User: The target is a WYL domain-containing protein from Herbaspirillum, possibly just one domain of it.

Its sequence is: MVSCYEITAESSPFTFLVWCAANDAQWFVSGVEIRHSTIGKLFPKRSLPGRYSSRPLALARGIHWCESVAYQLLEADVPEVPEEFVPPRARIIREMR

The starting antibody Fv is: VH: QVQLQESGPGLVKPSETLSLTCTVSGFSMEIKIFHWVRQAPGKGLEWLGVIFLNGSKNYNTPFTSRLTISVDTSKNQFSLKLSSVTAADTAVYYCAREVNGAHDHWGQGTLVTVSS VL: EIVLTQSPDFQSVTPKEKVTITCRASQSVSKSLHWYQQKPDQSPKLLIKHASESASGIPSRFSGSGSGTDFTLTINSLEAEDAATYYCQQSHGAPITFGQGTKLEIK

Structure prediction before any mutation:
Amino acid sequence: MVSCYEITAESSPFTFLVWCAANDAQWFVSGVEIRHSTIGKLFPKRSLPGRYSSRPLALARGIHWCESVAYQLLEADVPEVPEEFVPPRARIIREMR
Amino acid sequence: QVQLQESGPGLVKPSETLSLTCTVSGFSMEIKIFHWVRQAPGKGLEWLGVIFLNGSKNYNTPFTSRLTISVDTSKNQFSLKLSSVTAADTAVYYCAREVNGAHDHWGQGTLVTVSS
Amino acid sequence: EIVLTQSPDFQSVTPKEKVTITCRASQSVSKSLHWYQQKPDQSPKLLIKHASESASGIPSRFSGSGSGTDFTLTINSLEAEDAATYYCQQSHGAPITFGQGTKLEIK
């Protein structure tokens, strides 16, 4: 059983795709992709380590991973200014069929 | 300070290949998305393509058969080649970096004239 | 392809007046709309990003607004150095497109 989610946010060029699967009654992130609005797919699809008791927990892990990577891509040269990981506030999560 | 500098021949003959390099300096290796944009004399801005430092890229549709964008991370450079040029390819060519969809730094531009 | 249509194409303006330039997208671009200033023989310069966010070092007389399909760049009190061509650009989807430009001149 595999579910795919599309995560978008206002003012972000990034779209996350997160696949969640279950094995032996445990959930895991079977795939993540980060897509840029004008480049497309940035990295090959990859799975993430970790096992979770529910699909929402696995999904949250996948989203967090994508946000962390996209934060690194969003950084301009700001050596002295405090950098906060601030995800877009208006995340839209859509389950894909 | 972030700086982008286009370089290459200013004159190219029809049917030949236009080749440009953008050299990037003054910023963190964390900045990984760059664009090529051109502007014909007296005209507006035309997007050519985008590249991520791992080589992922996309081209504007009219140019897909003639355009190659590439990156050399060891030299902090990315390049543009446009084959089979005509007078319609005469323009100022800019490289620019992207942060969240906005082009926050542009090179000075280089004029390329296509003429016999 | 998302077409961006600016209005007006050209405007002659008296110093200290308020100037409004519009950009209309052929389909929604959410807030992925940016404004640039280009002076003769210079590269474009980012003014406003994501519809309403000032770029670094941009005078406060420049502001932007809008979302979806209708966007506005406002110069609250025009100065002589603001004579330039202004472009909107969308980053919502490929291909990236620019408006045709709005040229401002000083009367």

Where does it sit on the target?

Model: The modelled site includes a strand-and-loop stretch from His36 to Phe43, the segment from Glu10 to Phe14, and helical Leu73 and Leu74 with the following loop. The structures and binding changes described here are a computational model's predictions, not observations. Antibody residues carry H: for heavy or L: for light, and target residues have no prefix. Numbering is sequential along each chain rather than by an antibody scheme.

User: H:His35 grazes Thr38, and H:Lys57 grazes Ile39. Would H:His35Leu with H:Lys57Met be worth keeping?

Model: No, predicted binding declines sharply. The mutant cannot be placed reliably on the target, so contacts offer no explanation, and neither replacement can be singled out.

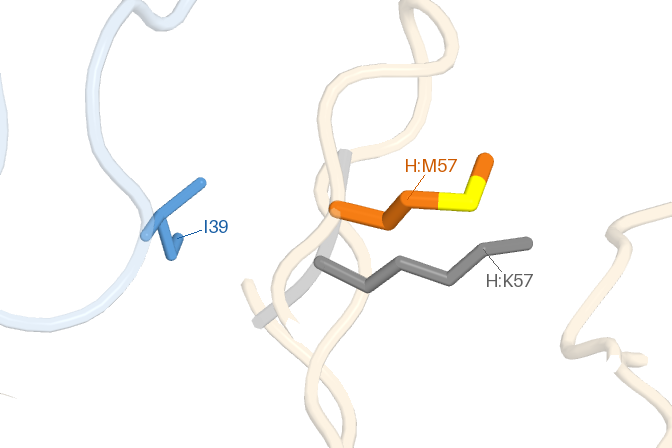
H:Lys57Met is shown near Ile39, with the old side chain gray, the new one orange and target residues blue. Dashes in these pictures mark polar contacts in a single prediction; only those that persist from model to model count as bonds in the text.

User: H:Leu53, in CDR-H2, has no consistent target contact. What's H:Leu53Tyr likely to do to binding?

Model: It is predicted to enhance it, and this mutant becomes the parent sequence. The tyrosine brushes Phe43, and H:Lys32 now rests against Ala76. The longer aromatic side chain may reach the edge of a hydrophobic patch that leucine misses.

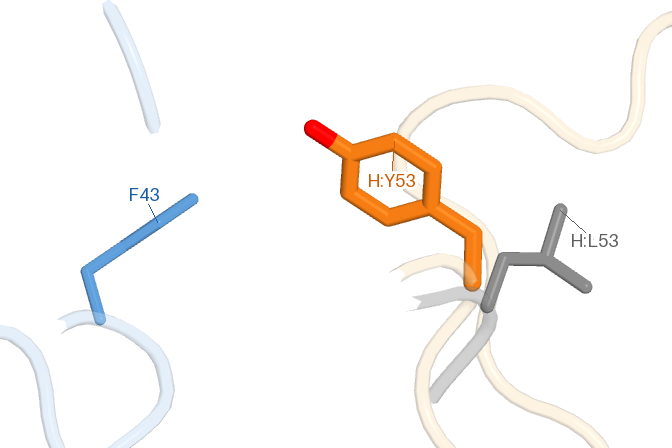
H:Leu53Tyr is shown with Phe43.

User: H:Ile31 lies against Gln72 and Leu73, while H:Ser56 skims Ile39, Lys41 and Leu42. Say what H:Ile31Pro with H:Ser56Ala does to the interaction.

Model: It tightens the modelled interaction, and both enter the parent sequence. Proline keeps the same partners, alanine skims only Ile39 and Lys41, and L:Ser30 gains a hydrogen bond to the Glu10 backbone. Proline might steady CDR-H1, though this pair alone cannot assign credit.

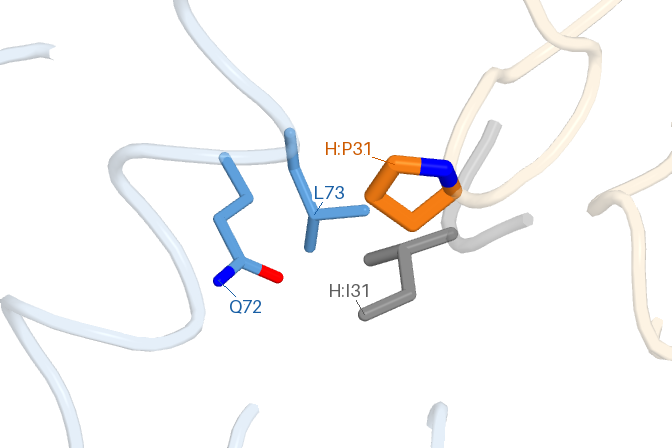
H:Ile31Pro is shown with Gln72 and Leu73.

User: H:Ala56 lightly contacts Ile39 and Lys41. Compared with the parent sequence, does the reversal H:Ala56Ser improve binding?

Model: No, predicted binding is on a par, so alanine stays. Serine brushes Leu42 again, while the H:Lys32 contact with Ala76 and the L:Ser30 bond disappear. This suggests that proline supplies the preceding gain and that neither lost contact matters much.

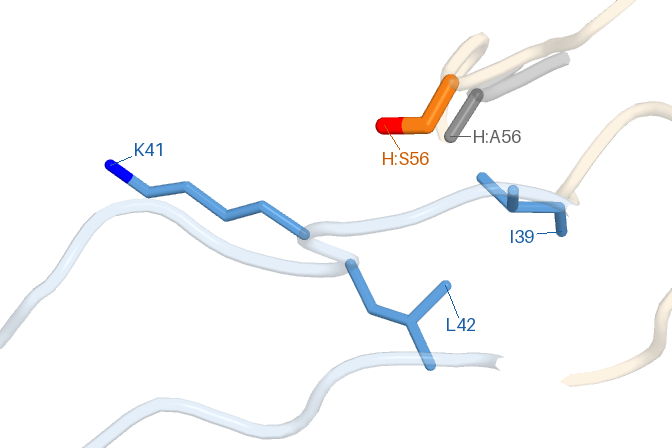
H:Ala56Ser is shown with Ile39, Lys41 and Leu42.

User: L:Glu53, in CDR-L2, just reaches Ser11. Which direction does binding move with L:Glu53Leu?

Model: It stays flat in the prediction, and the parent sequence stands. Leucine has no lasting contact. L:Ser32 gains a hydrogen bond to the Ser11 backbone, while L:Ser30 loses its bond and H:Pro31 leaves Gln72. These small shifts may offset each other.

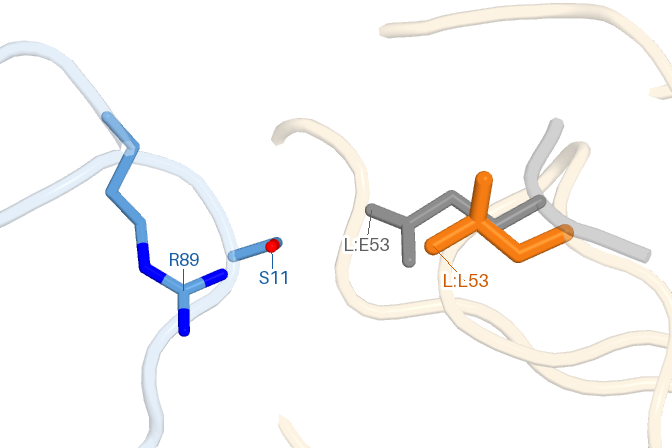
L:Glu53Leu is shown with Ser11 and Arg89.

User: L:Lys31 rests on Glu10, and L:His92 grazes Ser37. Would a mutant with L:Lys31Arg and L:His92Ser lose grip?

Model: No, its computed grip stays about the same, and neither is adopted. Both new residues keep those contacts, although the L:Ser30 bond drops out. Arginine preserves the positive charge beside Glu10, which may explain why it is tolerated.

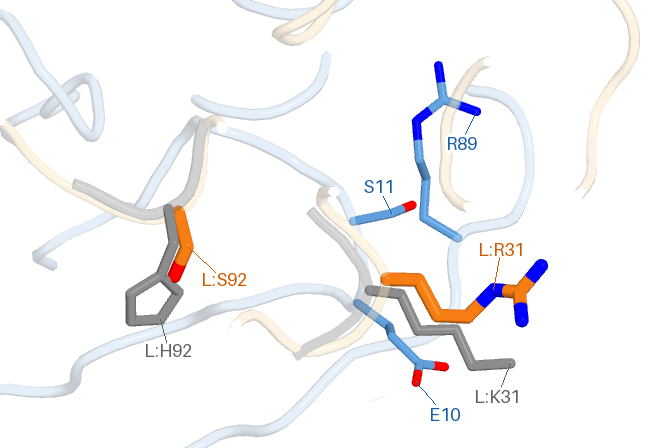
L:Lys31Arg and L:His92Ser are shown with Glu10, Ser11 and Arg89.

User: H:Tyr53 brushes Phe43, and H:Arg97 in CDR-H3 forms a salt bridge with Asp77. Would H:Tyr53Pro with H:Arg97Glu be worth keeping?

Model: No, predicted binding declines. Neither new residue holds a target contact, and H:Lys32 leaves Ala76. Glutamate may be repelled by Asp77, while proline removes the aromatic ring and could distort CDR-H2. Either could account for the loss.

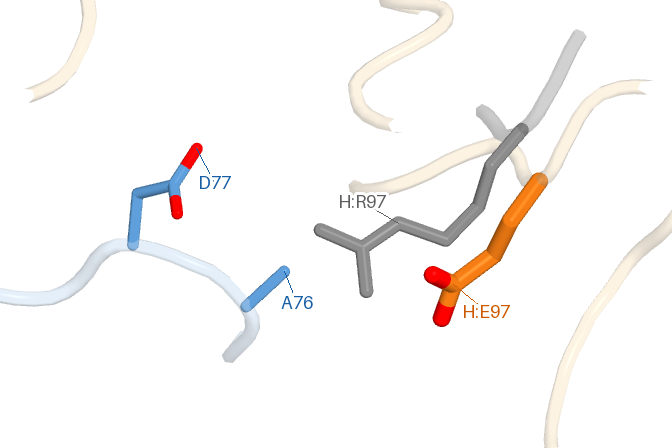
H:Arg97Glu is shown with Ala76 and Asp77.

User: In CDR-H2, H:Val50 sits against Thr38 and Ile39, and H:Asn54 hydrogen-bonds to the Leu42 backbone. What are H:Val50Leu and H:Asn54Trp together likely to do?

Model: They are expected to diminish binding greatly, and no dependable bound arrangement emerges. Both add bulk where the fit may already be close, and tryptophan lacks the amide that makes asparagine's bond. Their effects cannot be separated.

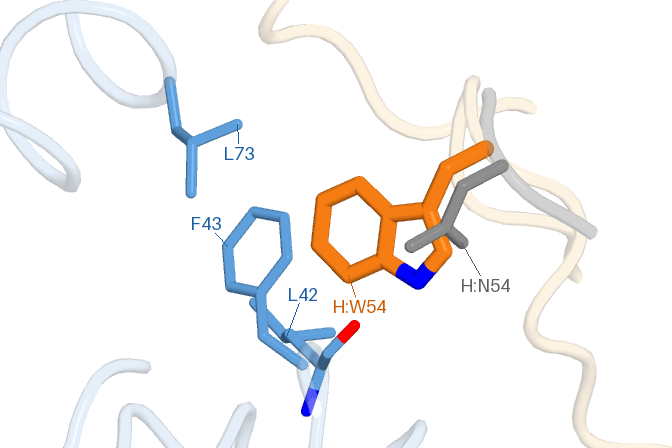
H:Asn54Trp is overlaid on the parent sequence's pose, with Leu42, Phe43 and Leu73.

User: L:Ser30, in CDR-L1, hydrogen-bonds to the Glu10 backbone. Say what L:Ser30Gly does to the interaction.

Model: Nothing notable; the predicted interaction holds, and serine stays. Glycine makes no consistent contact, so the bond appears dispensable, perhaps because water can satisfy that backbone equally well.

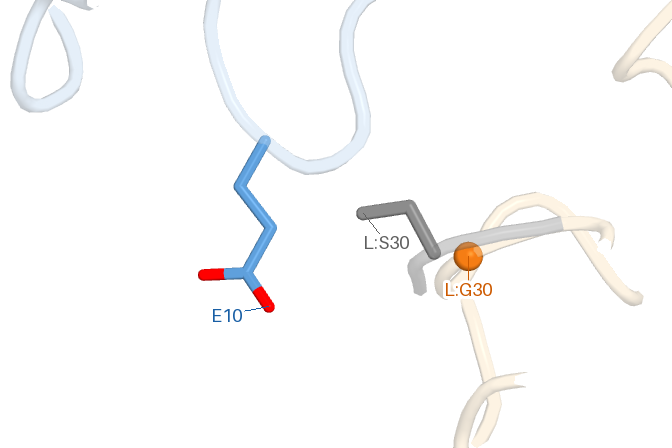
L:Ser30Gly is shown with Glu10.

User: In CDR-H1, H:Pro31 lies against Gln72 and Leu73, and H:Lys32 against Ala76. Does H:Pro31Gly with H:Lys32Arg improve on the parent sequence?

Model: Yes, predicted binding improves, and both are carried forward. Glycine only skims Leu73 and Leu74, but arginine hydrogen-bonds to both their backbones and leans on Leu74. H:Glu30 gains contact with Leu73, H:Phe52 shifts from Leu73 to Leu74, and H:Asn100 moves from Leu74 to Glu75.

Arginine's several hydrogen-bond donors plausibly suit the free carbonyls at a helix end, and glycine may let the loop bring it there. Neither replacement is isolated, so the credit belongs to the pair.

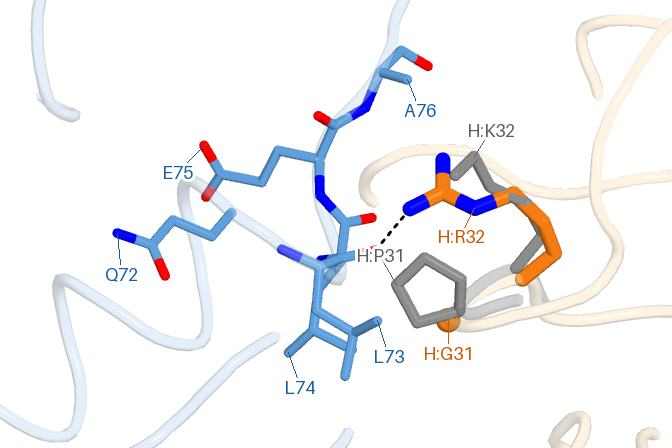
H:Pro31Gly and H:Lys32Arg are shown with Gln72 through Ala76.

User: H:Glu30 now rests on Leu73, and H:Gly101 in CDR-H3 grazes Pro13. Which direction does binding move with H:Glu30Asp and H:Gly101Glu?

Model: Steeply downward, in the prediction. Aspartate loses Leu73, while the new glutamate presses on Pro13. Despite some added contacts elsewhere, H:Arg32 loses its hold on Leu74 and H:Ile33 leaves Phe14. Aspartate may be too short, or a charged side chain in glycine's place may push the interface out of alignment.

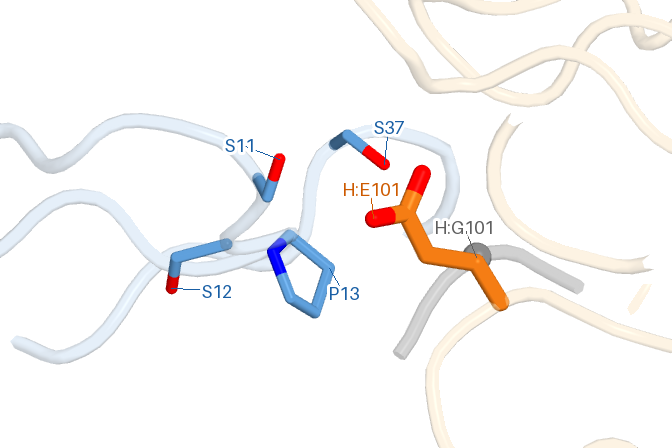
H:Gly101Glu is shown with Ser11, Ser12, Pro13 and Ser37.

User: L:Ser91, in CDR-L3, hydrogen-bonds through its backbone to Ser37. Would the L:Ser91Thr mutant lose grip?

Model: No, its modelled grip is about the same, and the parent sequence stands. Threonine keeps the bond, presumably because a backbone interaction can tolerate an extra side-chain methyl group.

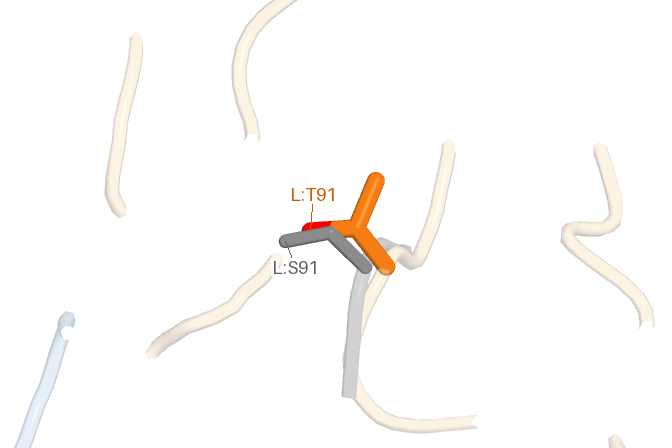
L:Ser91Thr is shown with no target residue close enough to draw.

User: L:His92 brushes Ser37 beside that backbone bond. Would L:Ser91Thr with L:His92Lys be worth keeping?

Model: Not especially; predicted binding hardly changes. The bond persists, and lysine brushes Ser37 as histidine and serine do. The side chain at L:92 seems to contribute little.

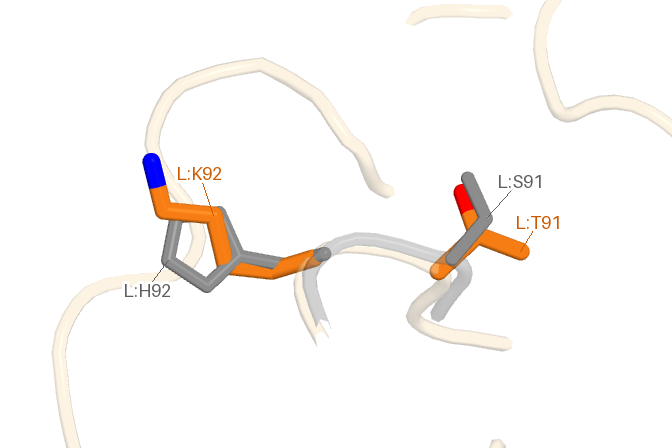
L:Ser91Thr and L:His92Lys are shown with no target residue close enough to draw.

User: H:Asn100, in CDR-H3, lies against Glu75, and L:His92 grazes Ser37. What's H:Asn100Leu with L:His92Asn likely to do?

Model: It is predicted to diminish binding. Leucine meets Pro13, Phe14 and Leu74, L:Asn92 still grazes Ser37, and L:Glu53 gains a salt bridge with Arg89. However, H:Glu30 loses its packing against Leu73, as does H:Arg32 against Leu74. Given the tolerance at L:92, leucine is the likelier cause, perhaps making its contacts at the expense of CDR-H1.

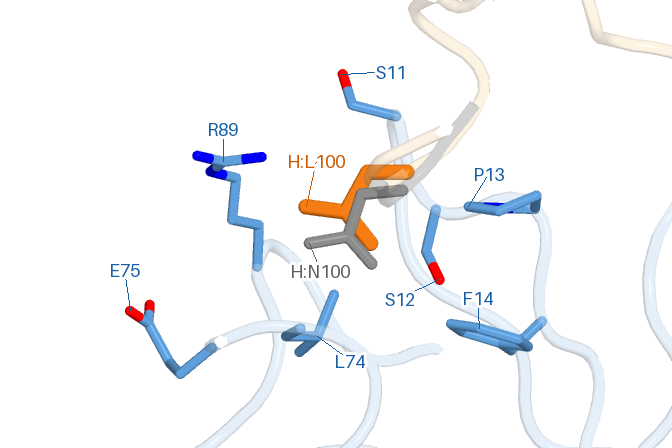
H:Asn100Leu is shown with target residues including Pro13, Phe14, Leu74 and Glu75.

User: H:Gly31 skims Leu73 and Leu74. Say what H:Gly31Val does to the interaction.

Model: It loosens the computed interaction, so glycine stays. Valine sits against both leucines, but H:Glu30 loses Leu73. A beta-branched side chain may hinder the loop's preferred shape, which would also fit proline's apparent advantage over isoleucine here.

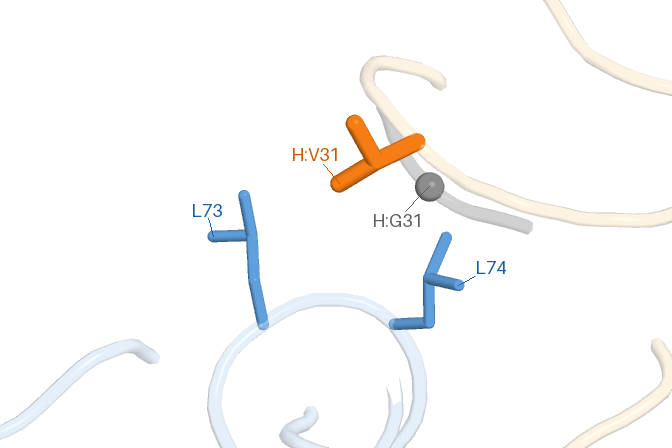
H:Gly31Val is shown with Leu73 and Leu74.

User: H:Arg32 bonds to the Leu73 and Leu74 backbones and leans on Leu74, while H:Asn58 bonds to the Thr38 backbone. Does H:Arg32Phe with H:Asn58Glu improve on the parent sequence?

Model: No, predicted binding declines greatly. Phenylalanine rests on Ala76 and glutamate on Thr38, without those hydrogen bonds. Neither side chain can donate to a backbone carbonyl, which probably explains the loss, though each one's share is unknown.

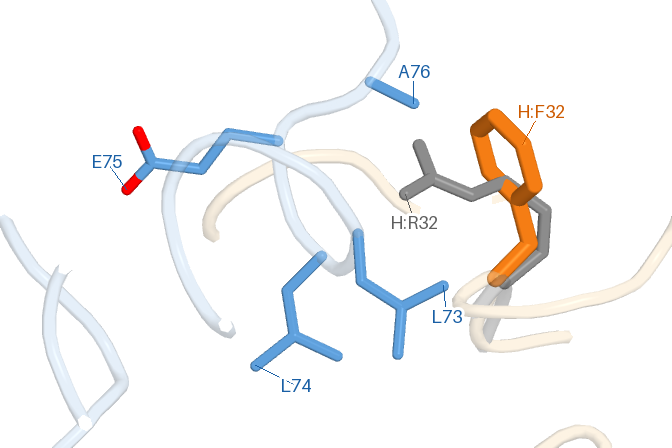
H:Arg32Phe is shown with Leu73, Leu74, Glu75 and Ala76.

User: Which design comes out best overall?

Model: The one carrying H:Ile31Gly, H:Lys32Arg, H:Leu53Tyr and H:Ser56Ala, with the light chain unchanged. Its predicted binding is far better than the start's, and its interface is modelled with confidence.

Its sequence is: VH: QVQLQESGPGLVKPSETLSLTCTVSGFSMEGRIFHWVRQAPGKGLEWLGVIFYNGAKNYNTPFTSRLTISVDTSKNQFSLKLSSVTAADTAVYYCAREVNGAHDHWGQGTLVTVSS VL: EIVLTQSPDFQSVTPKEKVTITCRASQSVSKSLHWYQQKPDQSPKLLIKHASESASGIPSRFSGSGSGTDFTLTINSLEAEDAATYYCQQSHGAPITFGQGTKLEIK

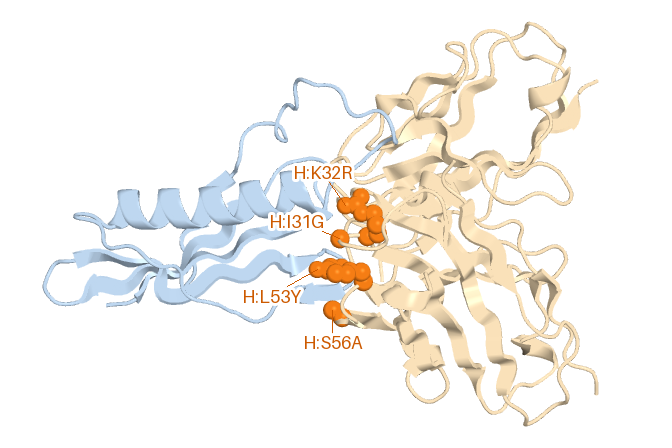
The whole final complex shows the target in pale blue, the binder in pale orange and the side chains that differ from the start as orange spheres.

User: What does this target want from a binder?

Model: The predictions favor hydrogen-bond donors facing the target's backbone, around a hydrophobic center. H:Arg32 reaches the backbone at Leu73 and Leu74, H:Asn54 at Leu42, and H:Asn58 at Thr38. Nonpolar H:Ile33, H:Val50 and H:Phe52 together cover Phe14, Ile39, Leu42, Phe43 and Leu74, while H:Glu98 hydrogen-bonds to His36. They also favor tyrosine at H:53, and glycine at H:31 between the arginine and H:Glu30, which lies on Leu73.

The light chain adds L:Lys31 at Glu10, L:His50 at Ser11, the L:Ser91 backbone at Ser37, and L:Ala94 and L:Ile96 at Thr38. Mutants confined to that chain leave predicted binding about level.

The predictions argue against valine at H:31. With less certainty, since these replacements come in pairs, they also disfavor reversing the charge of H:Arg97, removing the donors, shortening H:Glu30, enlarging H:Val50 or H:Gly101, and placing hydrophobic residues at H:35, H:57 or H:100. Added contacts bring no predicted benefit when CDR-H1 loses part of its hold on Leu73 and Leu74.